# Fitting a minibinder to LYR motif-containing protein 2

The starting design is a 75-residue helical minibinder that lays its second and third helices against LYR motif-containing protein 2, from the flowering-plant group Mesangiospermae.

Target sequence: MVNALDLQSFILRARVLKLYRQALKIAHRAPPQARGELKQSIRQEMEKNSECKDKQKIRYLISEGLERIKQLDEMLDMQGH

Starting binder: EEEKEKKAEKILDKAEEILKELLKRAGKNIKKKIKLALKFVEEIKKGGPGSPGSSFAFTLIKIAVIILESEVENQ

Computed backbone of the complex, before any changes:
């Protein structure tokens, strides 16, 4: 039988993975020669956060991360005339 | 346990320096983007010492700087 705390950890980890997937998507907009470095930095950051066991810090990371990704995405999409 | 906060401040100061240099060479449209990126950096710096999620924010700043640097070079 799955422990309720284990289920919460799984859900939070899945949300963190989604956050980093969005960051990888933005990094793909970088020039080809820089994409590898950026993707590696994002993966290293993801690995460090996977070691974090403080669920409240993880929830804050997700909330702040989503807002900052939205801000970055909007800034980069200012390609309109 | 090292003083990683000093390293983080160094990264933010470097990003700000690069963006200010790019601003001098950028055309009008790209200048607008760089000014928004500078505002983003300043908001993170003013979030206070030990701002949660700052490590992820540094990664996003790195992405922004590299993309904007490329846009200035291709203008």

All structures here are predicted, and the binding outcomes are computed from them rather than measured.

On the binder's helix 3, Phe56, Leu60, Ile63 and Ile67 meet a largely nonpolar stretch of the target, while Ser55 and Lys62 make polar contacts. From helix 2, Lys32, Lys33 and Leu36 gather around target Met78, and binder Phe40 rests on target Arg68. Each trial is compared with the working design, the best found so far.

## Trial 1

Do P52K, F56M, I63A and I66W improve predicted binding, or are they a liability? They are a severe liability, and the starting design stays.

All four lie on helix 3. Phe56 sits among target Leu19, Tyr20, Leu61 and Ile69, Ile63 and Ile66 share target Leu38, and binder Pro52 touches target Tyr60. Losing the aromatic ring and shortening Ile63 may leave cavities, but the variant cannot be placed reliably, and no mutation can be singled out.

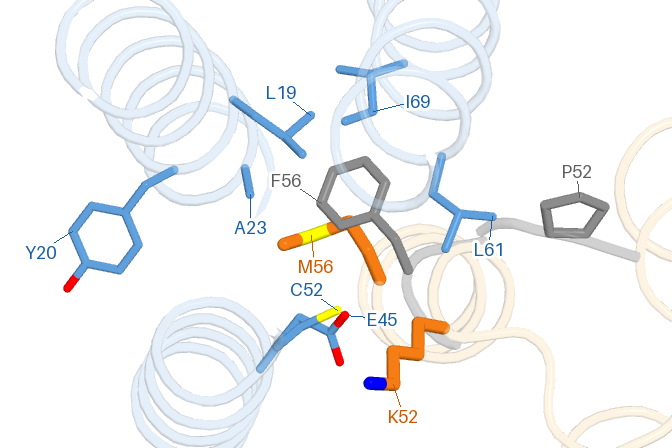
F56M and P52K near target Leu19, Tyr20, Leu61 and Ile69, with old side chains gray, new ones orange and target residues blue. Throughout, dashed lines are the polar contacts of just the one model drawn; a bond that most other predictions lack is treated as absent in the text.

## Trial 2

If K33I were the only difference from the working design, would predicted binding remain the same? No, it would fall sharply, so Lys33 stays.

This helix 2 lysine lies against target Met78. Isoleucine looks a reasonable partner for methionine, yet no dependable binding arrangement emerges. Lysine's reach or charge may matter, though that contact alone does not explain the loss.

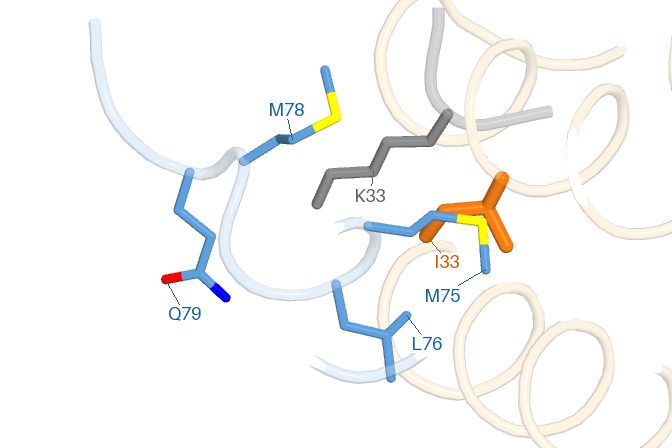
K33I overlaid on the earlier pose, near target Met75, Leu76, Met78 and Gln79.

## Trial 3

With K33R, F40Y, A64S and I66V, is predicted binding increased, decreased or unchanged? Greatly decreased, and the set is dropped.

Binder Lys33, Phe40 and Ile66 originally meet target Met78, Arg68 and Leu38 respectively, while binder Ala64 grazes target Leu72. The swaps look conservative, but added hydroxyls can be costly to bury. With the variant's placement uncertain, the cause stays open.

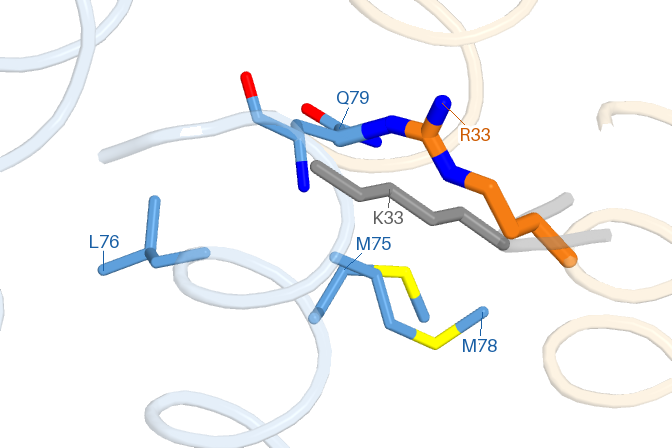
K33R beside target Met75, Leu76, Met78 and Gln79.

## Trial 4

Are F56Y, L60M and I63S tolerated without loss of affinity? No, much of the predicted affinity is lost, and none is kept.

Binder Leu60 lies against target Arg68, Ile69 and Leu72, midway along the nonpolar face of helix 3. The flanking mutations bring hydroxyls to positions facing target Leu19 and Ile26, which plausibly suits those greasy surroundings poorly. No trustworthy pose is available to check this.

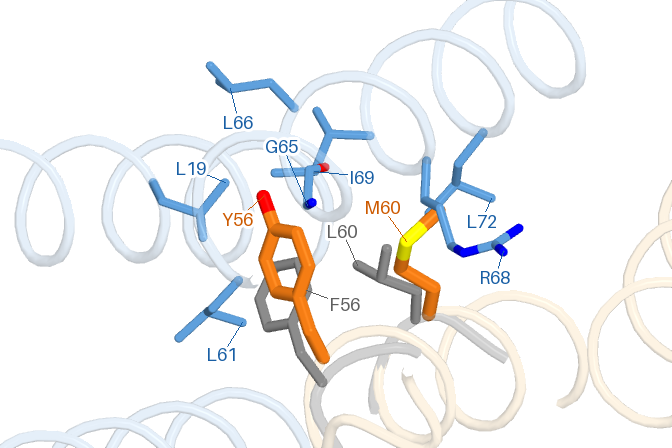
F56Y and L60M overlaid on the earlier pose, near target Leu19, Leu61, Arg68, Ile69 and Leu72.

## Trial 5

What does K62V do to the modelled interaction? It loosens it drastically, so Lys62 stays.

From helix 3, this lysine forms a salt bridge with target Glu37, hydrogen-bonds to target Ser41 and leans on target Leu38. Valine can make neither polar interaction, which likely explains why the variant finds no convincing fit.

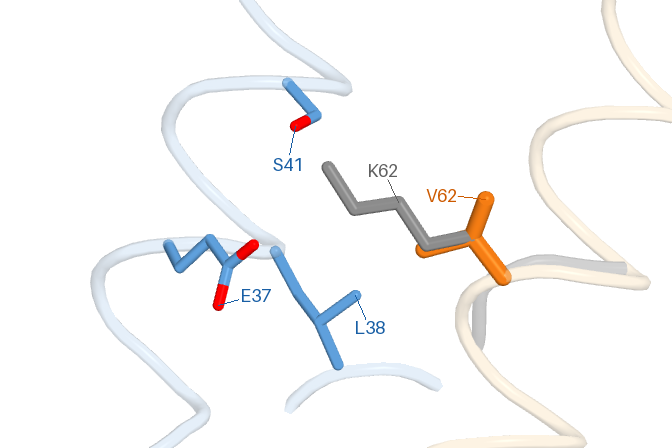
K62V overlaid on the earlier pose, beside target Glu37, Leu38 and Ser41.

## Trial 6

Do K33R, G53R and L60K help predicted binding, or hurt it? They hurt it badly and are discarded.

L60K puts a positive charge where leucine meets target Ile69, Leu72 and the already positive Arg68. G53R adds bulk close to target Leu61, and K33R alters a partner of target Met78. Charge burial and crowding are both plausible, but the new contacts cannot be assigned.

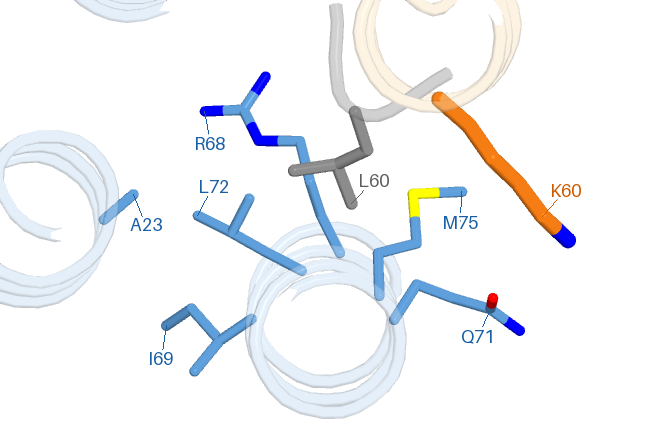
L60K among target Arg68, Ile69, Gln71 and Leu72.

## Trial 7

If only K33L, L36V and A57N were changed, would predicted binding remain the same? No, it would drop steeply, and the starting design stands.

Binder Lys33 and Leu36 both cover target Met78, with Leu36 also reaching target Met75. Binder Ala57 has no consistent partner. Shorter side chains may uncover the methionines, although the variant has no reliable pose and the asparagine could also contribute.

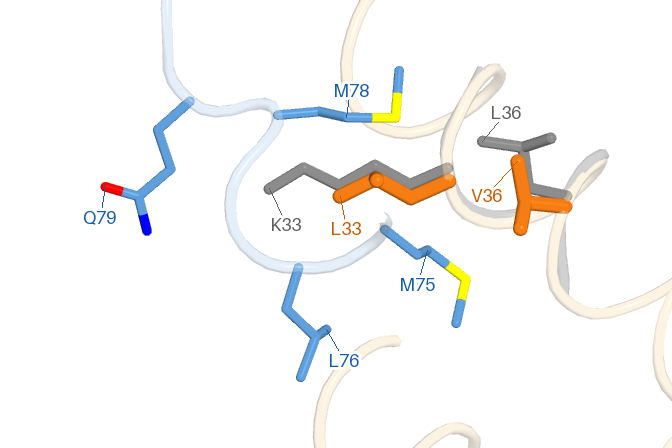
K33L and L36V overlaid on the earlier pose, near target Met75 and Met78.

## Trial 8

Does G53A leave predicted binding increased, decreased or unchanged? Increased, and Ala53 enters the working design.

Early in helix 3, glycine only brushes target Leu61. Alanine settles against target Tyr60, and neighboring binder Pro52 gains contact with target Leu61. The methyl group probably fills a small gap, and alanine may also steady the helix.

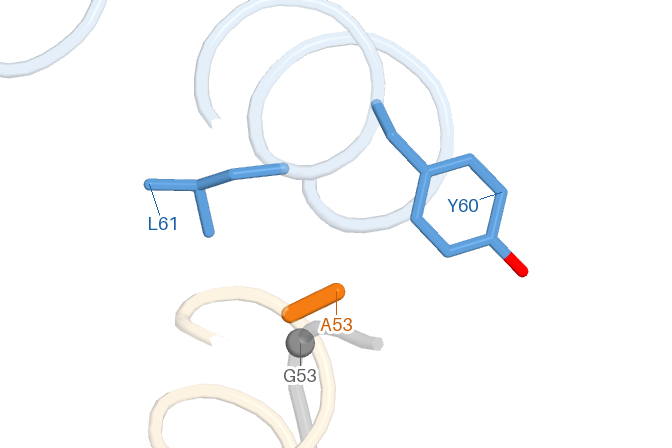
G53A beside target Tyr60 and Leu61.

## Trial 9

Are F40W, S55G and E71M tolerated without loss of affinity? Yes, predicted affinity even improves, and all three carry forward.

Trp40 keeps phenylalanine's contact with target Arg68 and spreads its larger ring to target Gln71 and Leu72. Binder Glu71 has no regular partner, whereas its replacement reaches target Met75, Met78 and Gln79. Gly55 gives up serine's hydrogen bond to target Glu45.

Helix 2 also changes partners. Lys33 trades a hydrogen bond to the backbone of target Leu76 for one to target Gln71 and a salt bridge with target Glu74. Binder Leu36 shifts from target Met75 to target Gln71, and binder Lys32 leaves target Met78. Broader packing plausibly drives the gain, but the credit belongs to the set.

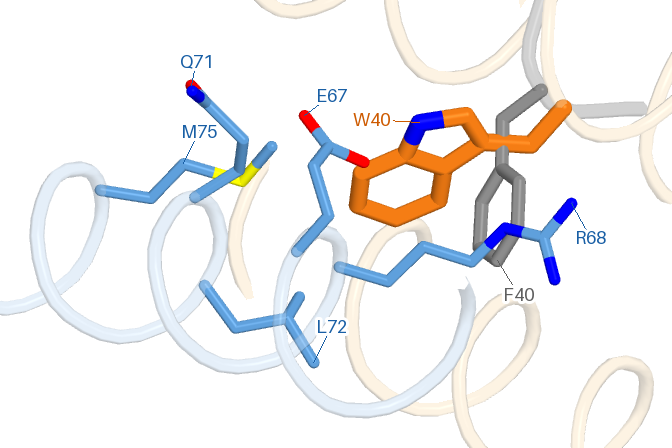
F40W near target Arg68, Gln71 and Leu72, with the old binder overlaid on the new pose.

## Trial 10

What do E43D, P52Y, L60W and A64V do to the modelled interaction? They loosen it greatly and are rejected.

The shorter Asp43 loses glutamate's salt bridge with target Arg68, and Tyr52 loses proline's contact with target Lys57. Trp60 adds target Ala23, Glu64 and Gly65 to leucine's partners, and Val64 presses on target Leu72. Meanwhile, binder Lys33, Leu36 and Trp40 all let go of target Gln71. Added bulk may be wedging helix 2 away.

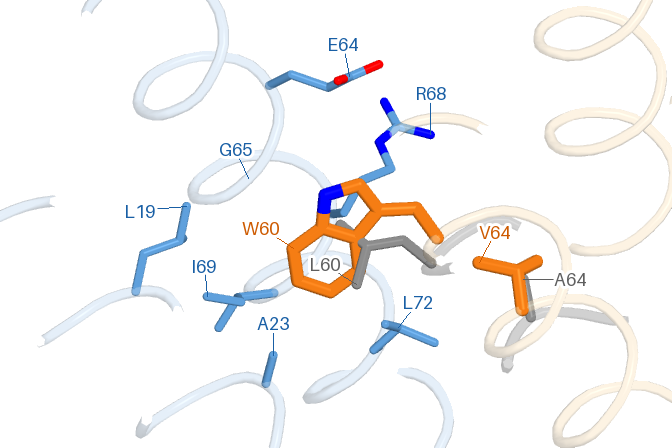
L60W and A64V among target Ala23, Glu64, Gly65, Arg68 and Leu72.

## Trial 11

Does I67V improve predicted binding, or is it a liability? It is a liability, so Ile67 stays.

Late in helix 3, isoleucine touches target Met75 and Leu76, whereas valine touches target Ala30 and Leu76. Binder Met71 also loses target Met75, and Lys33 its hydrogen bond to target Gln71. Despite gains around binder Pro52 and Phe56, the extra carbon seems important for seating this end.

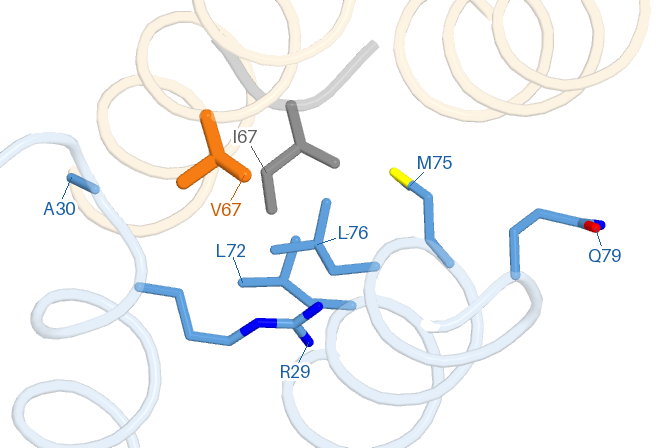
I67V near target Ala30, Met75 and Leu76.

## Trial 12

If S70Y were the only difference, would predicted binding remain the same? No, it would decrease, and Ser70 is retained.

Serine, near the end of helix 3, hydrogen-bonds to target Gln79. Tyrosine instead lies against target Pro31, while binder Lys33 loses its polar links to target Gln71 and Glu74. The new packing apparently does not repay those losses.

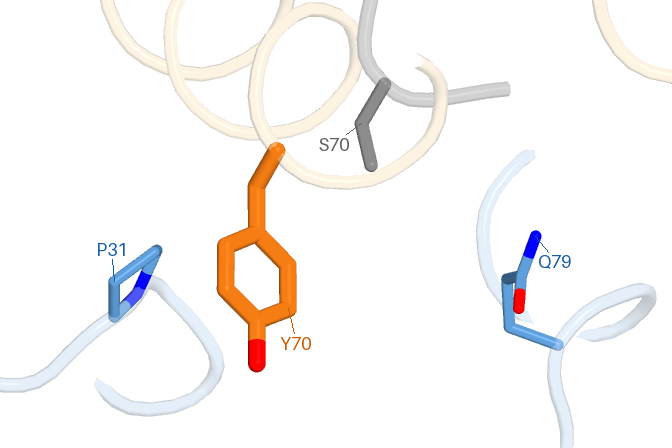
S70Y with target Pro31 and Gln79.

## Trial 13

After I66A, is predicted binding increased, decreased or unchanged? Essentially unchanged, and the working design keeps Ile66.

Isoleucine reaches from helix 3 to target Pro31, Ala34 and Leu38, while alanine merely skims the first two. This patch appears to contribute little, showing that a contact need not be an important one.

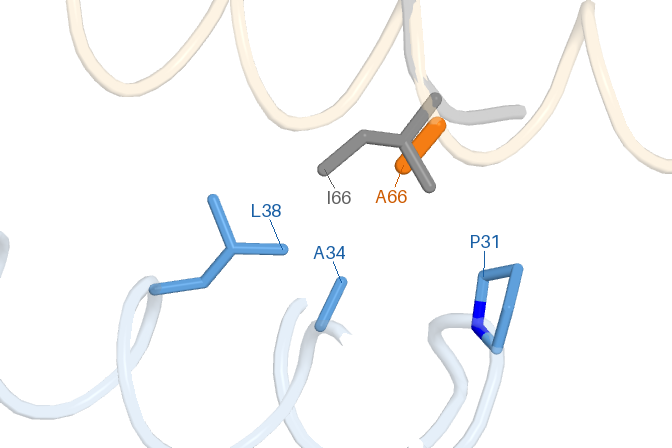
I66A beside target Pro31, Ala34 and Leu38.

## Trial 14

Are K4D, K20R and K32R tolerated without loss of affinity? Yes, predicted affinity is about the same, though they are not adopted.

Binder positions 4 and 20 on helix 1, and 32 on helix 2, make no lasting target contact before or after. That probably explains why even a charge reversal passes. Binder Ile66 slips off target Ala34 without evident cost.

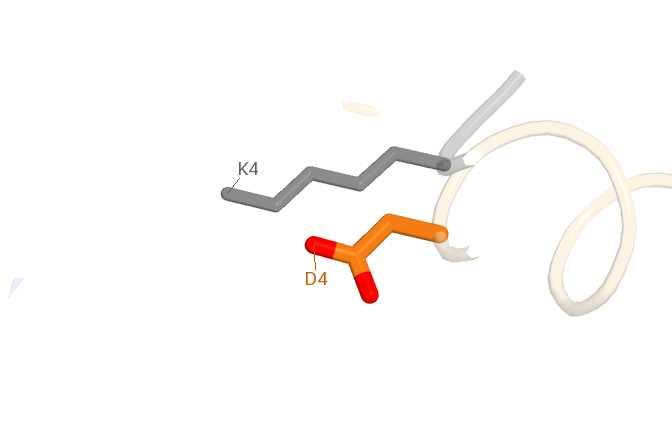
K4D, with no target residue close enough to draw.

## Trial 15

What do E16V, G55S and I66V do to the modelled interaction? Nothing notable; it holds, and the working design is unaltered.

Binder position 16, on helix 1, stays out of contact. Ser55 restores the hydrogen bond to target Glu45, and Val66 keeps target Pro31 and Ala34 but loses target Leu38. The restored bond may be worth little against competing water, or small effects may cancel.

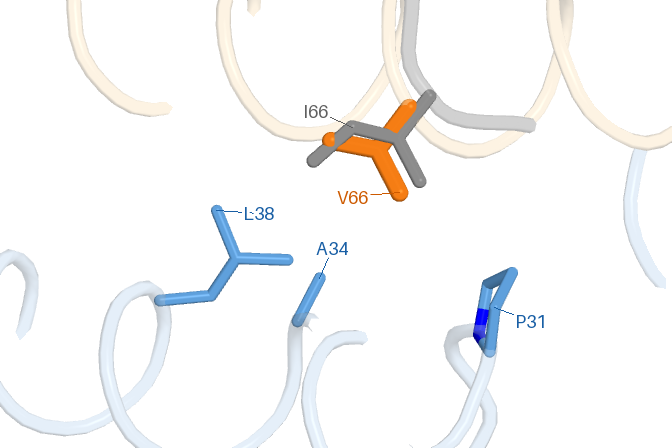
I66V beside target Pro31, Ala34 and Leu38.

## Trial 16

Do G47K, T59I, L60M and L68A improve predicted binding, or are they a liability? They improve it, and all four join the working design.

Lys47 gives helix 2 a new hydrogen bond to target Tyr60. Ile59 keeps threonine's contacts with target Ser41 and Ile42, offers them more nonpolar surface and reaches target Glu45. Met60 retains target Arg68 and Leu72 but not Ile69, and binder Ala68 largely withdraws from target Met75. The gains, including new contacts for binder Pro52 and Phe56, presumably outweigh the losses, though no mutation is tested alone.

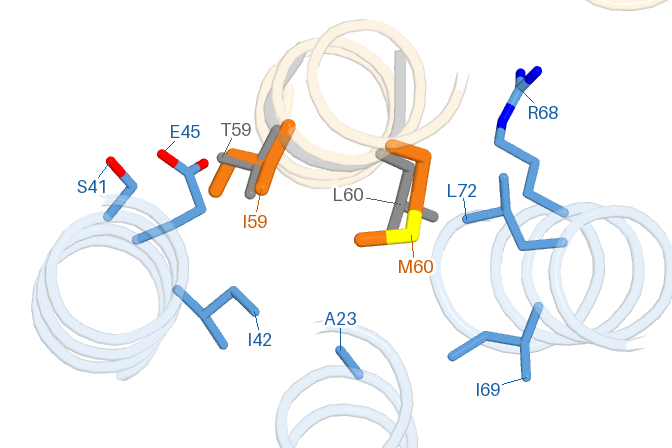
L60M and T59I among target Ser41, Ile42, Glu45, Arg68 and Leu72.

## What this target wants from a binder

The design from trial 16 is the best overall and is predicted to bind far better than the start. It carries F40W, G47K, G53A, S55G, T59I, L60M, L68A and E71M.

Final binder: EEEKEKKAEKILDKAEEILKELLKRAGKNIKKKIKLALKWVEEIKKKGPGSPASGFAFIMIKIAVIIAESMVENQ

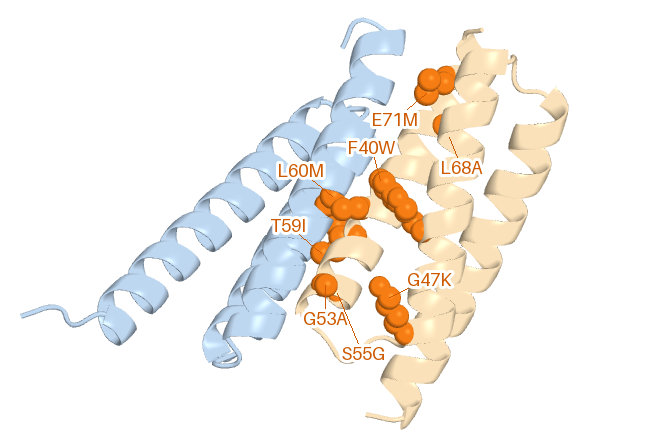
The final complex, with the target pale blue, the binder pale orange and side chains that differ from the start as orange spheres.

The predictions favor a nonpolar face on binder helix 3: aromatic Phe56, followed by Ile59, leucine or methionine at 60, Ile63, Ile67 and Met71. Single mutations support alanine over glycine at 53 and isoleucine over valine at 67. Evidence for the rest, and for Trp40 and Lys47 on helix 2, comes from contacts and combined changes.

Around that face, they favor well-placed polar groups: binder Lys62 against target Glu37, binder Lys33 reaching target Gln71 and Glu74, and binder Ser70 beside target Gln79. Replacing any of these alone with a more hydrophobic residue lowers predicted binding.

Binder position 66 can shrink, and 55 appears to accept glycine or serine. The predictions disfavor sets that replace Phe56, shorten Ile63, or put lysine or tryptophan at 60, although the individual costs remain unresolved.